# Fitting a minibinder to a RelE/ParE toxin

How do you cover a greasy patch on a protein while satisfying the charges around it? That is the problem posed by a helical site on this Hyphomicrobiales RelE/ParE family toxin, part of a type II toxin-antitoxin system.

Target: MATEVVWSRLARTDLIDIYVNVGSHNPGAAERLYDRLEERAAQLALQPRMGPRRPDIRPSTRVLVEAPFLILYETIPDSDEEPVDEVEIIRVLDGRRDLTAFLDAVENPADG

Starting 75-residue binder: MSNLSPKERERQKRFMALQRLLGRAVRRVRKSGGDPEDNPEVQDIAEKQFELSPEFKKAYKKDPQAVFKEALKVQ

This is the structural model for those sequences.
Amino acid sequence: MATEVVWSRLARTDLIDIYVNVGSHNPGAAERLYDRLEERAAQLALQPRMGPRRPDIRPSTRVLVEAPFLILYETIPDSDEEPVDEVEIIRVLDGRRDLTAFLDAVENPADG
Amino acid sequence: MSNLSPKERERQKRFMALQRLLGRAVRRVRKSGGDPEDNPEVQDIAEKQFELSPEFKKAYKKDPQAVFKEALKVQ
Repeated sequence: MATEVVWSRLARTDLIDIYVNVGSHNPGAAERLYDRLEERAAQLALQPRMGPRRPDIRPSTRVLVEAPFLILYETIPDSDEEPVDEVEIIRVLDGRRDLTAFLDAVENPADG
Repeated sequence: MSNLSPKERERQKRFMALQRLLGRAVRRVRKSGGDPEDNPEVQDIAEKQFELSPEFKKAYKKDPQAVFKEALKVQ
């Protein structure tokens, strides 16, 4: 049973930005972090529902934690029981920095 | 001239970080038998790097495929 993990363009951009922010000052740490996040996301191929649902973000969104980062993703199909064909990585956020700003944007979508 | 402003030094550090990531991605794709020109991760990294350089940014808007292919040749 092969579940495919696919990175959205926004999620790949998030990961690249994380790498650049760290790698401008500490290349070795950036290398390890990039690998760590990719490997964490790759686990979803084996356990696509391991991240709990976060309906406060969106009904379809699940979150997988790799502290301090959050991997936001969706399963396809979006169900609790059917075999999952694909996991799409939607965003990668810094939970200490980006979570407050992200939740503010979700709660106040009319402003943005 | 090697006297960069702090802002230009930071941009250069970010550019060099992207250069490292691009090379890494290209090597991984080639090692697995893939073609870096067709790889979405390689494309996204290269695009971020082009956005940091005014000269690459202008050339990229004019002919994206040519600039992308040139970036891969140095890897």

All structures and binding effects here come from a structure prediction model, not from experiments. Each variant makes replacements in the incumbent, the best binder so far.

## R20Y/R24W/K48Y

Problem: Can aromatics replace positive side chains on binder helices 1 and 2?

Solution: The variant is predicted to bind far worse. Binder position 20 loses its hydrogen bond to the target's G23 backbone, while 24 and 48 give up salt bridges to target E31/D35 and D17, respectively. New packing and hydrogen bonds apparently cannot compensate.

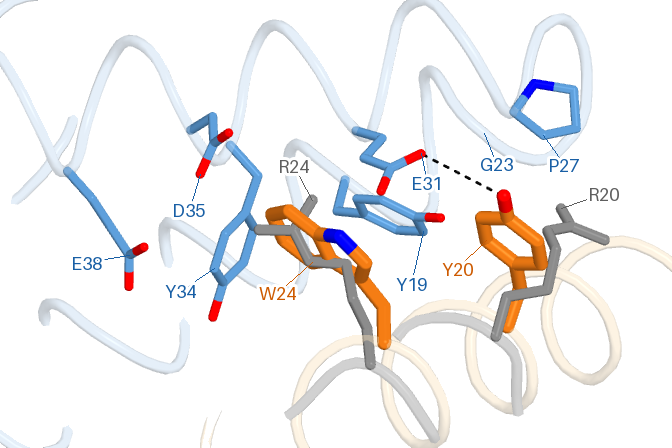
R24W and R20Y (old side chains gray, new orange) near target G23, E31, Y34 and D35 (blue). The close-ups each come from a single predicted structure, whose polar contacts are dashed; a bond that most other predictions lack is treated as absent in the text.

## E10Q/L21Q/R24G

Problem: What do glutamines and a glycine do in helix 1?

Solution: Predicted binding is much weaker, and the model cannot place the binder reliably. Binder L21 had nestled against target I16, Y19 and Y34, a poor setting for polar glutamine. Glycine also removes R24's charge and may loosen the helix.

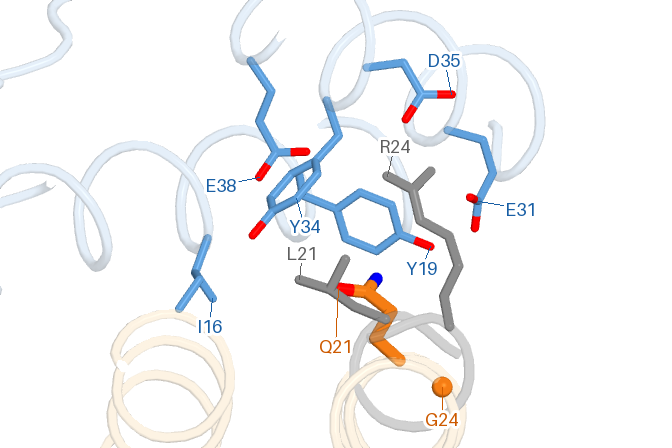
R24G and L21Q overlaid on the earlier pose, near target I16, Y19, E31 and Y34.

## K13S/A17H/K48R

Problem: How do serine and histidine in helix 1 fare with arginine in helix 2?

Solution: By the model, binding is far less likely. Binder R48 keeps lysine's contacts, but S13 leaves target S24, and hydrogen bonds to target N21 and G23 vanish. Bulky H17, against target G23 and S24, may push the helix away.

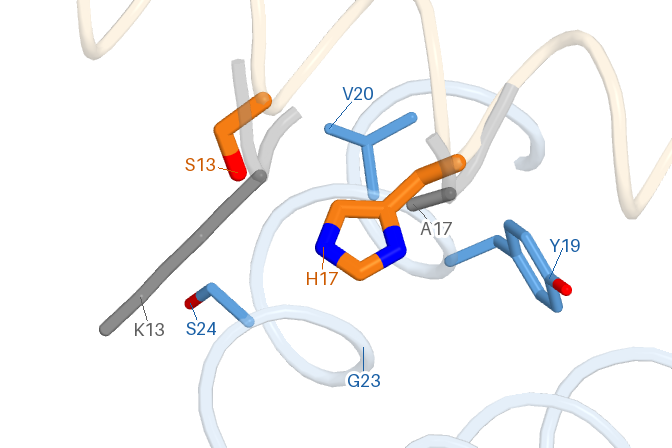
A17H and K13S near target V20, G23 and S24.

## R14M

Problem: Can methionine stand in for this helix 1 arginine?

Solution: It is predicted to bind worse. Methionine still rests on target V20 but loses the hydrogen bond to target N21, suggesting that arginine's polar tip matters.

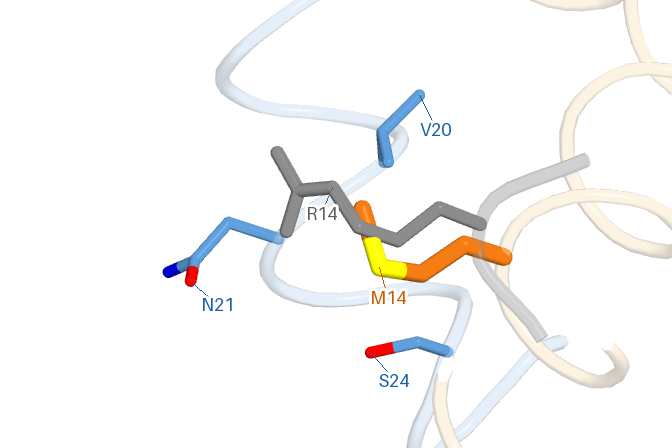
R14M beside target V20 and N21.

## E41H

Problem: What does histidine offer over glutamate in helix 2?

Solution: Predicted binding is about the same, so the incumbent stays. Histidine keeps the hydrogen bond to target Y34, reaches I16 and removes a negative charge near E38. Losing the salt bridge to target R12 may offset those gains.

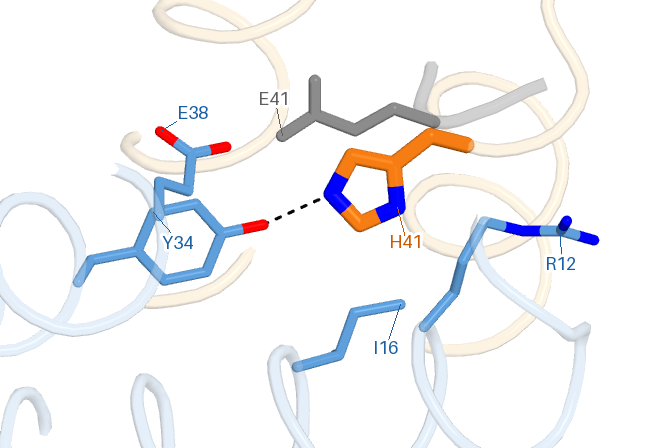
E41H among target R12, I16, Y34 and E38.

## K13L/R28K/E41F

Problem: What happens when two charged residues turn hydrophobic and an arginine becomes lysine?

Solution: This variant is predicted to bind better and becomes the incumbent. Binder F41 trades glutamate's polar contacts for packing against target R12, L15, I16 and Y34. Binder L13 still touches target S24, and K28 still pairs with target E38. The ring plausibly drives the gain, but is not tested alone.

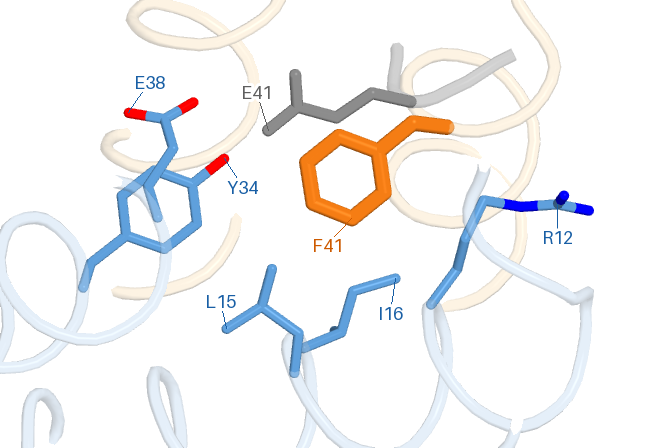
E41F among target R12, L15, I16 and Y34.

## L21V/R24I/F41G

Problem: Do smaller side chains suit the middle of the interface?

Solution: The variant is much less likely to bind, by the model, which finds no dependable arrangement. All three replaced residues had touched target Y34, so shrinking them probably hollows out the interface, besides removing binder R24's charge.

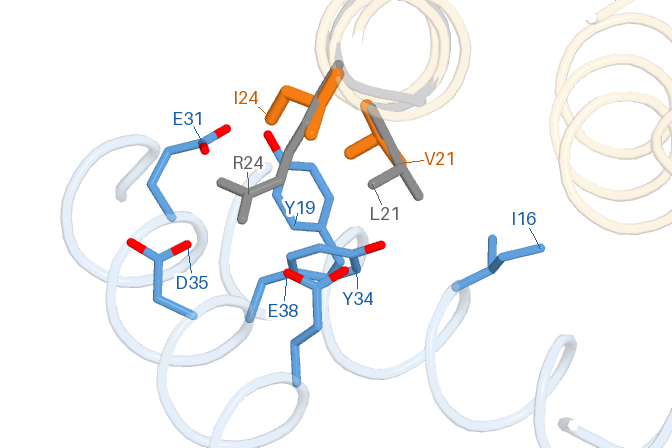
L21V and R24I overlaid on the earlier pose, near target I16, Y19, Y34 and D35.

## K48I

Problem: What if this helix 2 lysine becomes hydrophobic?

Solution: Predicted binding hardly changes, and lysine stays. Isoleucine keeps the contact with target I16 without the salt bridge to D17, so that bridge seems dispensable.

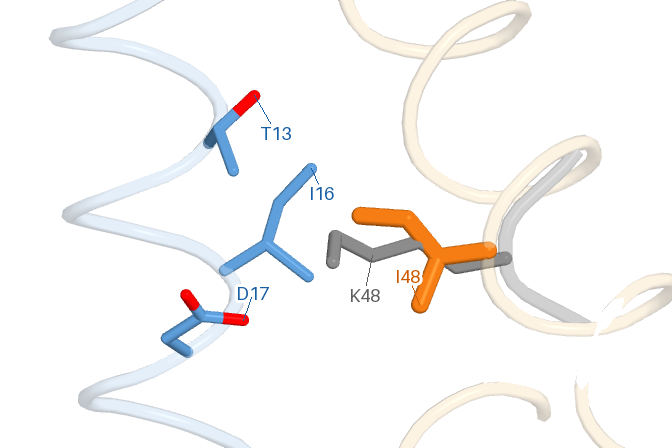
K48I near target I16 and D17.

## L72K

Problem: What does a lysine do in helix 4?

Solution: The variant is predicted to bind more tightly and becomes the incumbent. Neither leucine nor lysine touches the target consistently, so contacts do not explain the gain.

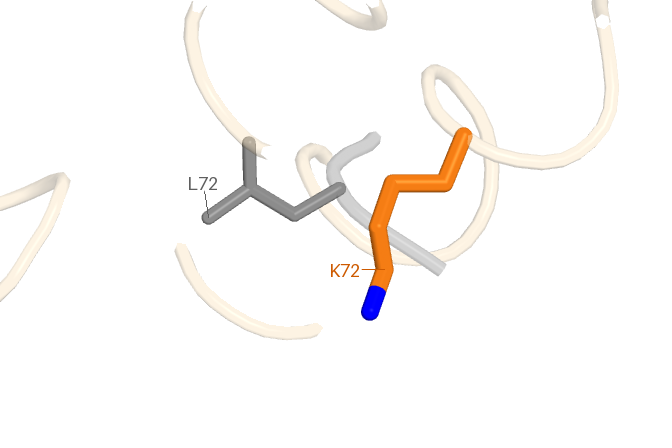
L72K, with the old binder overlaid on the new pose and no target residue close enough to draw.

## E10L

Problem: How does leucine compare with glutamate early in helix 1?

Solution: It is predicted to bind about equally well and is not kept. A hydrogen bond to target H25 gives way to a glancing touch on S24, suggesting that bond contributes little.

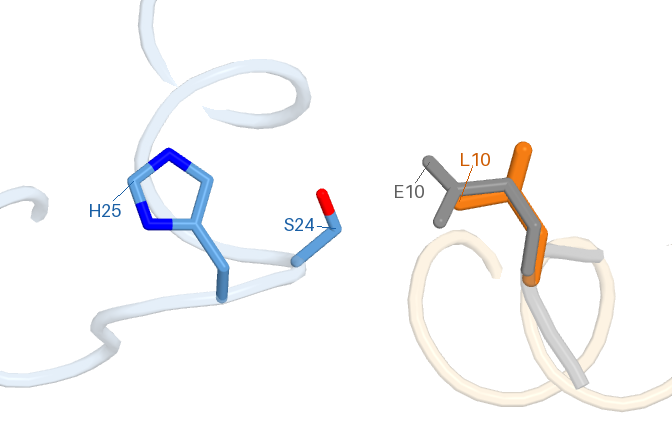
E10L near target S24 and H25.

## L13Y/R24V/F41M

Problem: What comes of combining tyrosine, valine and methionine?

Solution: This combination is predicted to bind more weakly. Binder Y13 adds contact with target H25, but V24 loses the salt bridges to target E31, D35 and E38, and M41 no longer meets target Y34. Either loss could contribute.

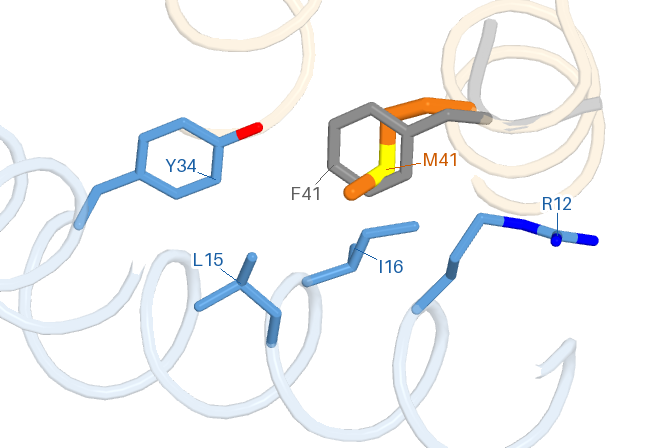
F41M among target R12, L15, I16 and Y34.

## E10D/A17Q/R24Y

Problem: How does helix 1 take aspartate, glutamine and tyrosine together?

Solution: Modelled binding is far worse. Binder Y24 hydrogen-bonds to target D35 but cannot form salt bridges, and D10 leaves target H25. Hydrogen bonds to target N21 and G23 disappear too, as they did when binder A17 was last enlarged.

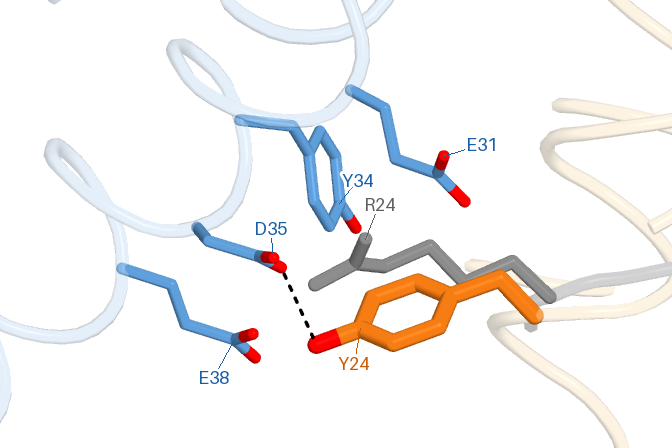
R24Y near target E31, Y34, D35 and E38.

## R24E

Problem: What does reversing this charge do?

Solution: The variant is predicted to bind far more weakly. The pose changes, and glutamate ends up near target E38 with none of arginine's salt bridges. The acidic patch probably repels it.

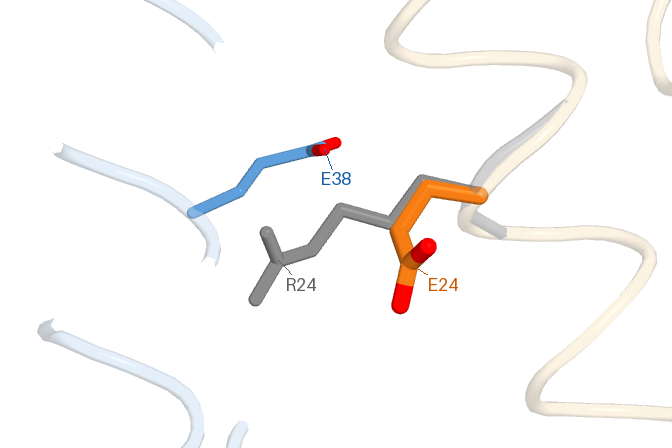
R24E near target E38, with the old binder overlaid on the new pose.

## L13R

Problem: Does binder position 13 prefer leucine or arginine?

Solution: The two are about equally likely to bind, by the model, and leucine stays. Both lean on target S24, so this edge position appears to tolerate charge.

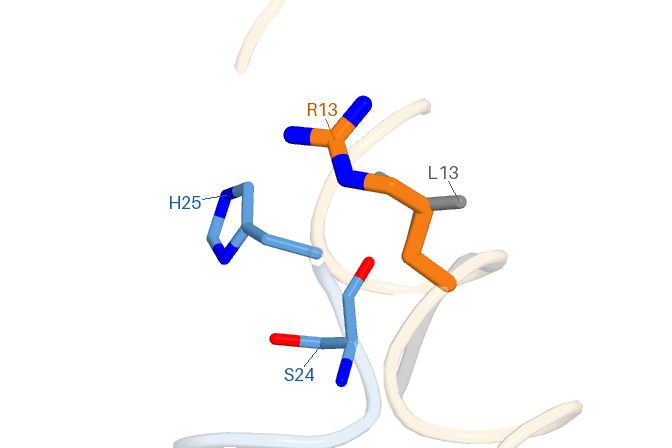
L13R beside target S24 and H25.

## R24Y

Problem: How does this tyrosine replacement fare alone?

Solution: It is predicted to bind much worse. The binder shifts, setting tyrosine against target W7 and E38. The ring seems no substitute for arginine's salt bridges to target E31, D35 and E38.

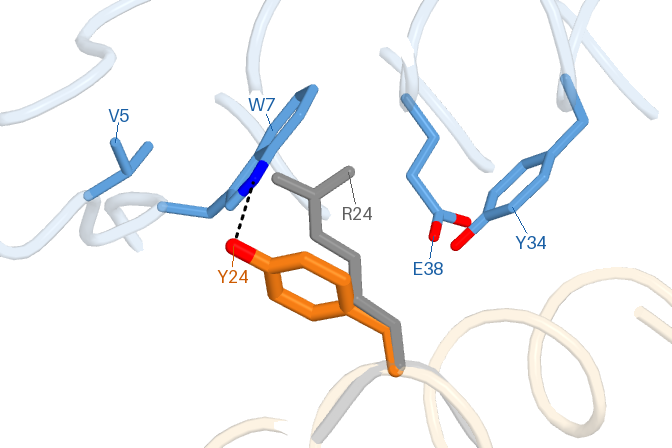
R24Y near target W7, Y34 and E38, with the old binder overlaid on the new pose.

## E10D/F50A/F68I

Problem: What follows from trimming side chains in helices 1, 2 and 4?

Solution: Predicted binding stays about level, and the incumbent remains. The shorter binder D10 loses the hydrogen bond to target H25, again at little apparent cost. Binder positions 50 and 68 make no lasting target contact before or after.

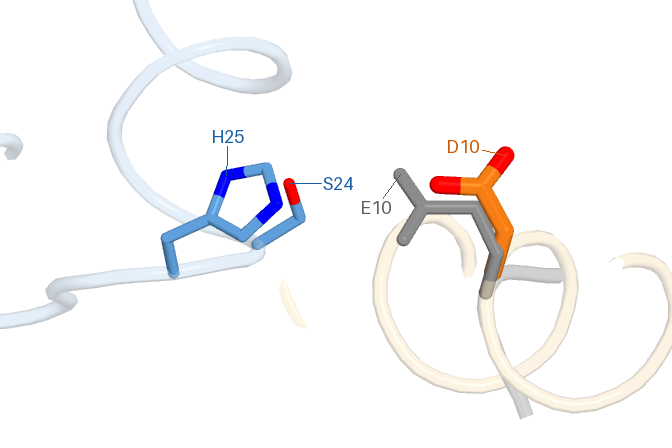
E10D near target S24 and H25.

## K48A

Problem: What if this lysine shrinks to a methyl group?

Solution: The variant is predicted to bind about as well and is not adopted. Alanine gives up both the packing on target I16 and the salt bridge to D17, suggesting neither is essential.

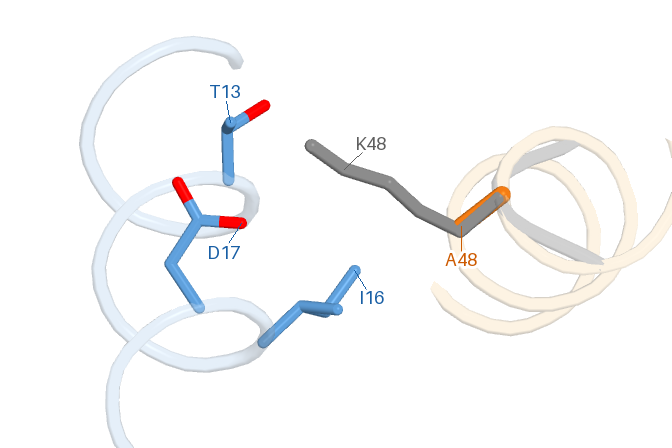
K48A near target I16 and D17.

## L21Y/K28E/K48R

Problem: How do a larger ring, a charge reversal and a conservative swap combine?

Solution: The model makes binding far less likely. Binder Y21 keeps leucine's partners but may crowd F41, which leaves target I16 and Y34. Target E38 loses its salt bridges to binder positions 24 and 28, while R48 preserves lysine's contacts. Crowding and charge effects cannot be separated here.

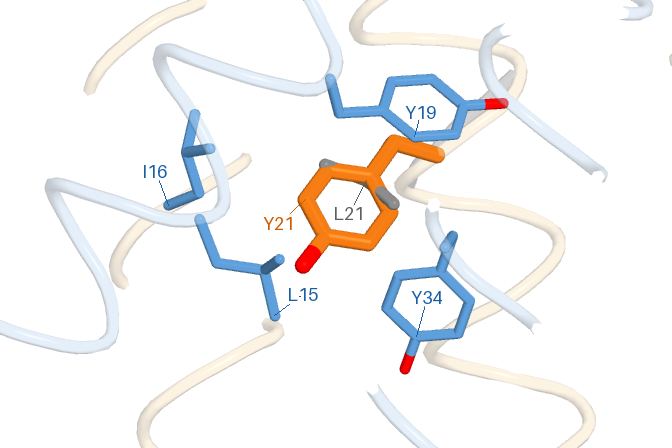
L21Y among target L15, I16, Y19 and Y34.

## L13K/K28R/F41E

Problem: With binder K72 in place, what does restoring these starting residues do?

Solution: The result is predicted to bind worse. Binder E41 regains its salt bridge to target R12 but loses packing on L15, I16 and Y34 and sits near the negative E38. This again suggests that the spot suits a hydrophobic ring.

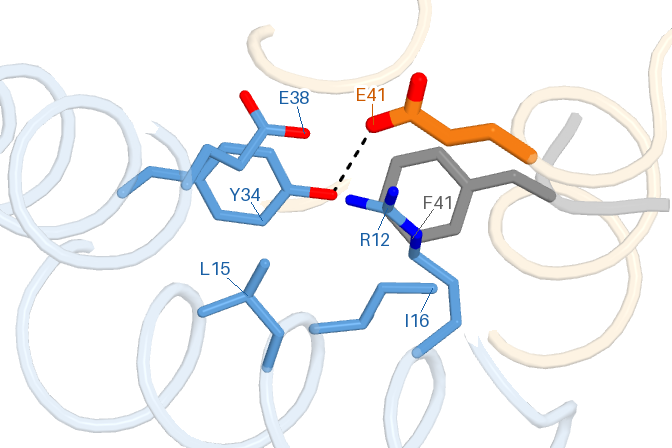
F41E among target R12, I16, Y34 and E38.

## The final design: K13L/R28K/E41F/L72K

The best design overall is predicted to bind far better than the start, with a confidently modelled interface.

Final sequence: MSNLSPKERERQLRFMALQRLLGRAVRKVRKSGGDPEDNPFVQDIAEKQFELSPEFKKAYKKDPQAVFKEAKKVQ

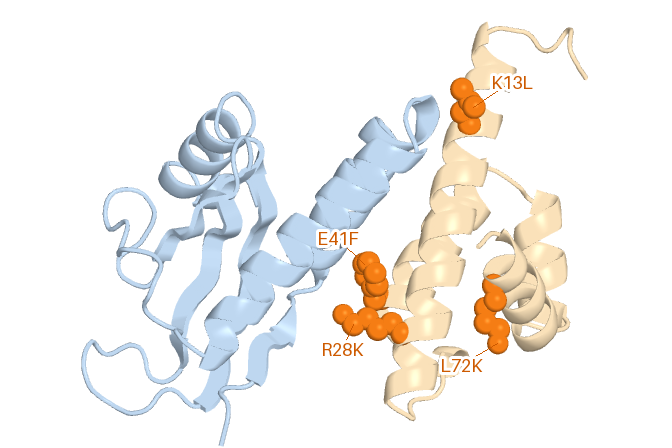
The final complex, with the target pale blue, the binder pale orange and the side chains from K13L/R28K/E41F/L72K as orange spheres.

## What this target wants

The predictions most clearly favor arginine at binder position 24, facing target E31, D35 and E38, with a positive neighbor at 28. They also favor binder R14, which hydrogen-bonds to target N21.

Over the target's hydrophobic patch (L15, I16, Y19 and Y34), they favor leucine at binder position 21 and phenylalanine at 41. Nearby, a small residue at 17 may let binder R20 reach the target's G23 backbone. These preferences, like that at 28, are inferred from combined replacements.

Binder positions 10, 13 and 48 look tolerant, and K72 is favored for reasons the contacts leave open. The predictions argue against acidic or uncharged residues at 24, and more tentatively against an acid at 28, bulk at 17 or resizing the hydrophobic residues at 21 and 41.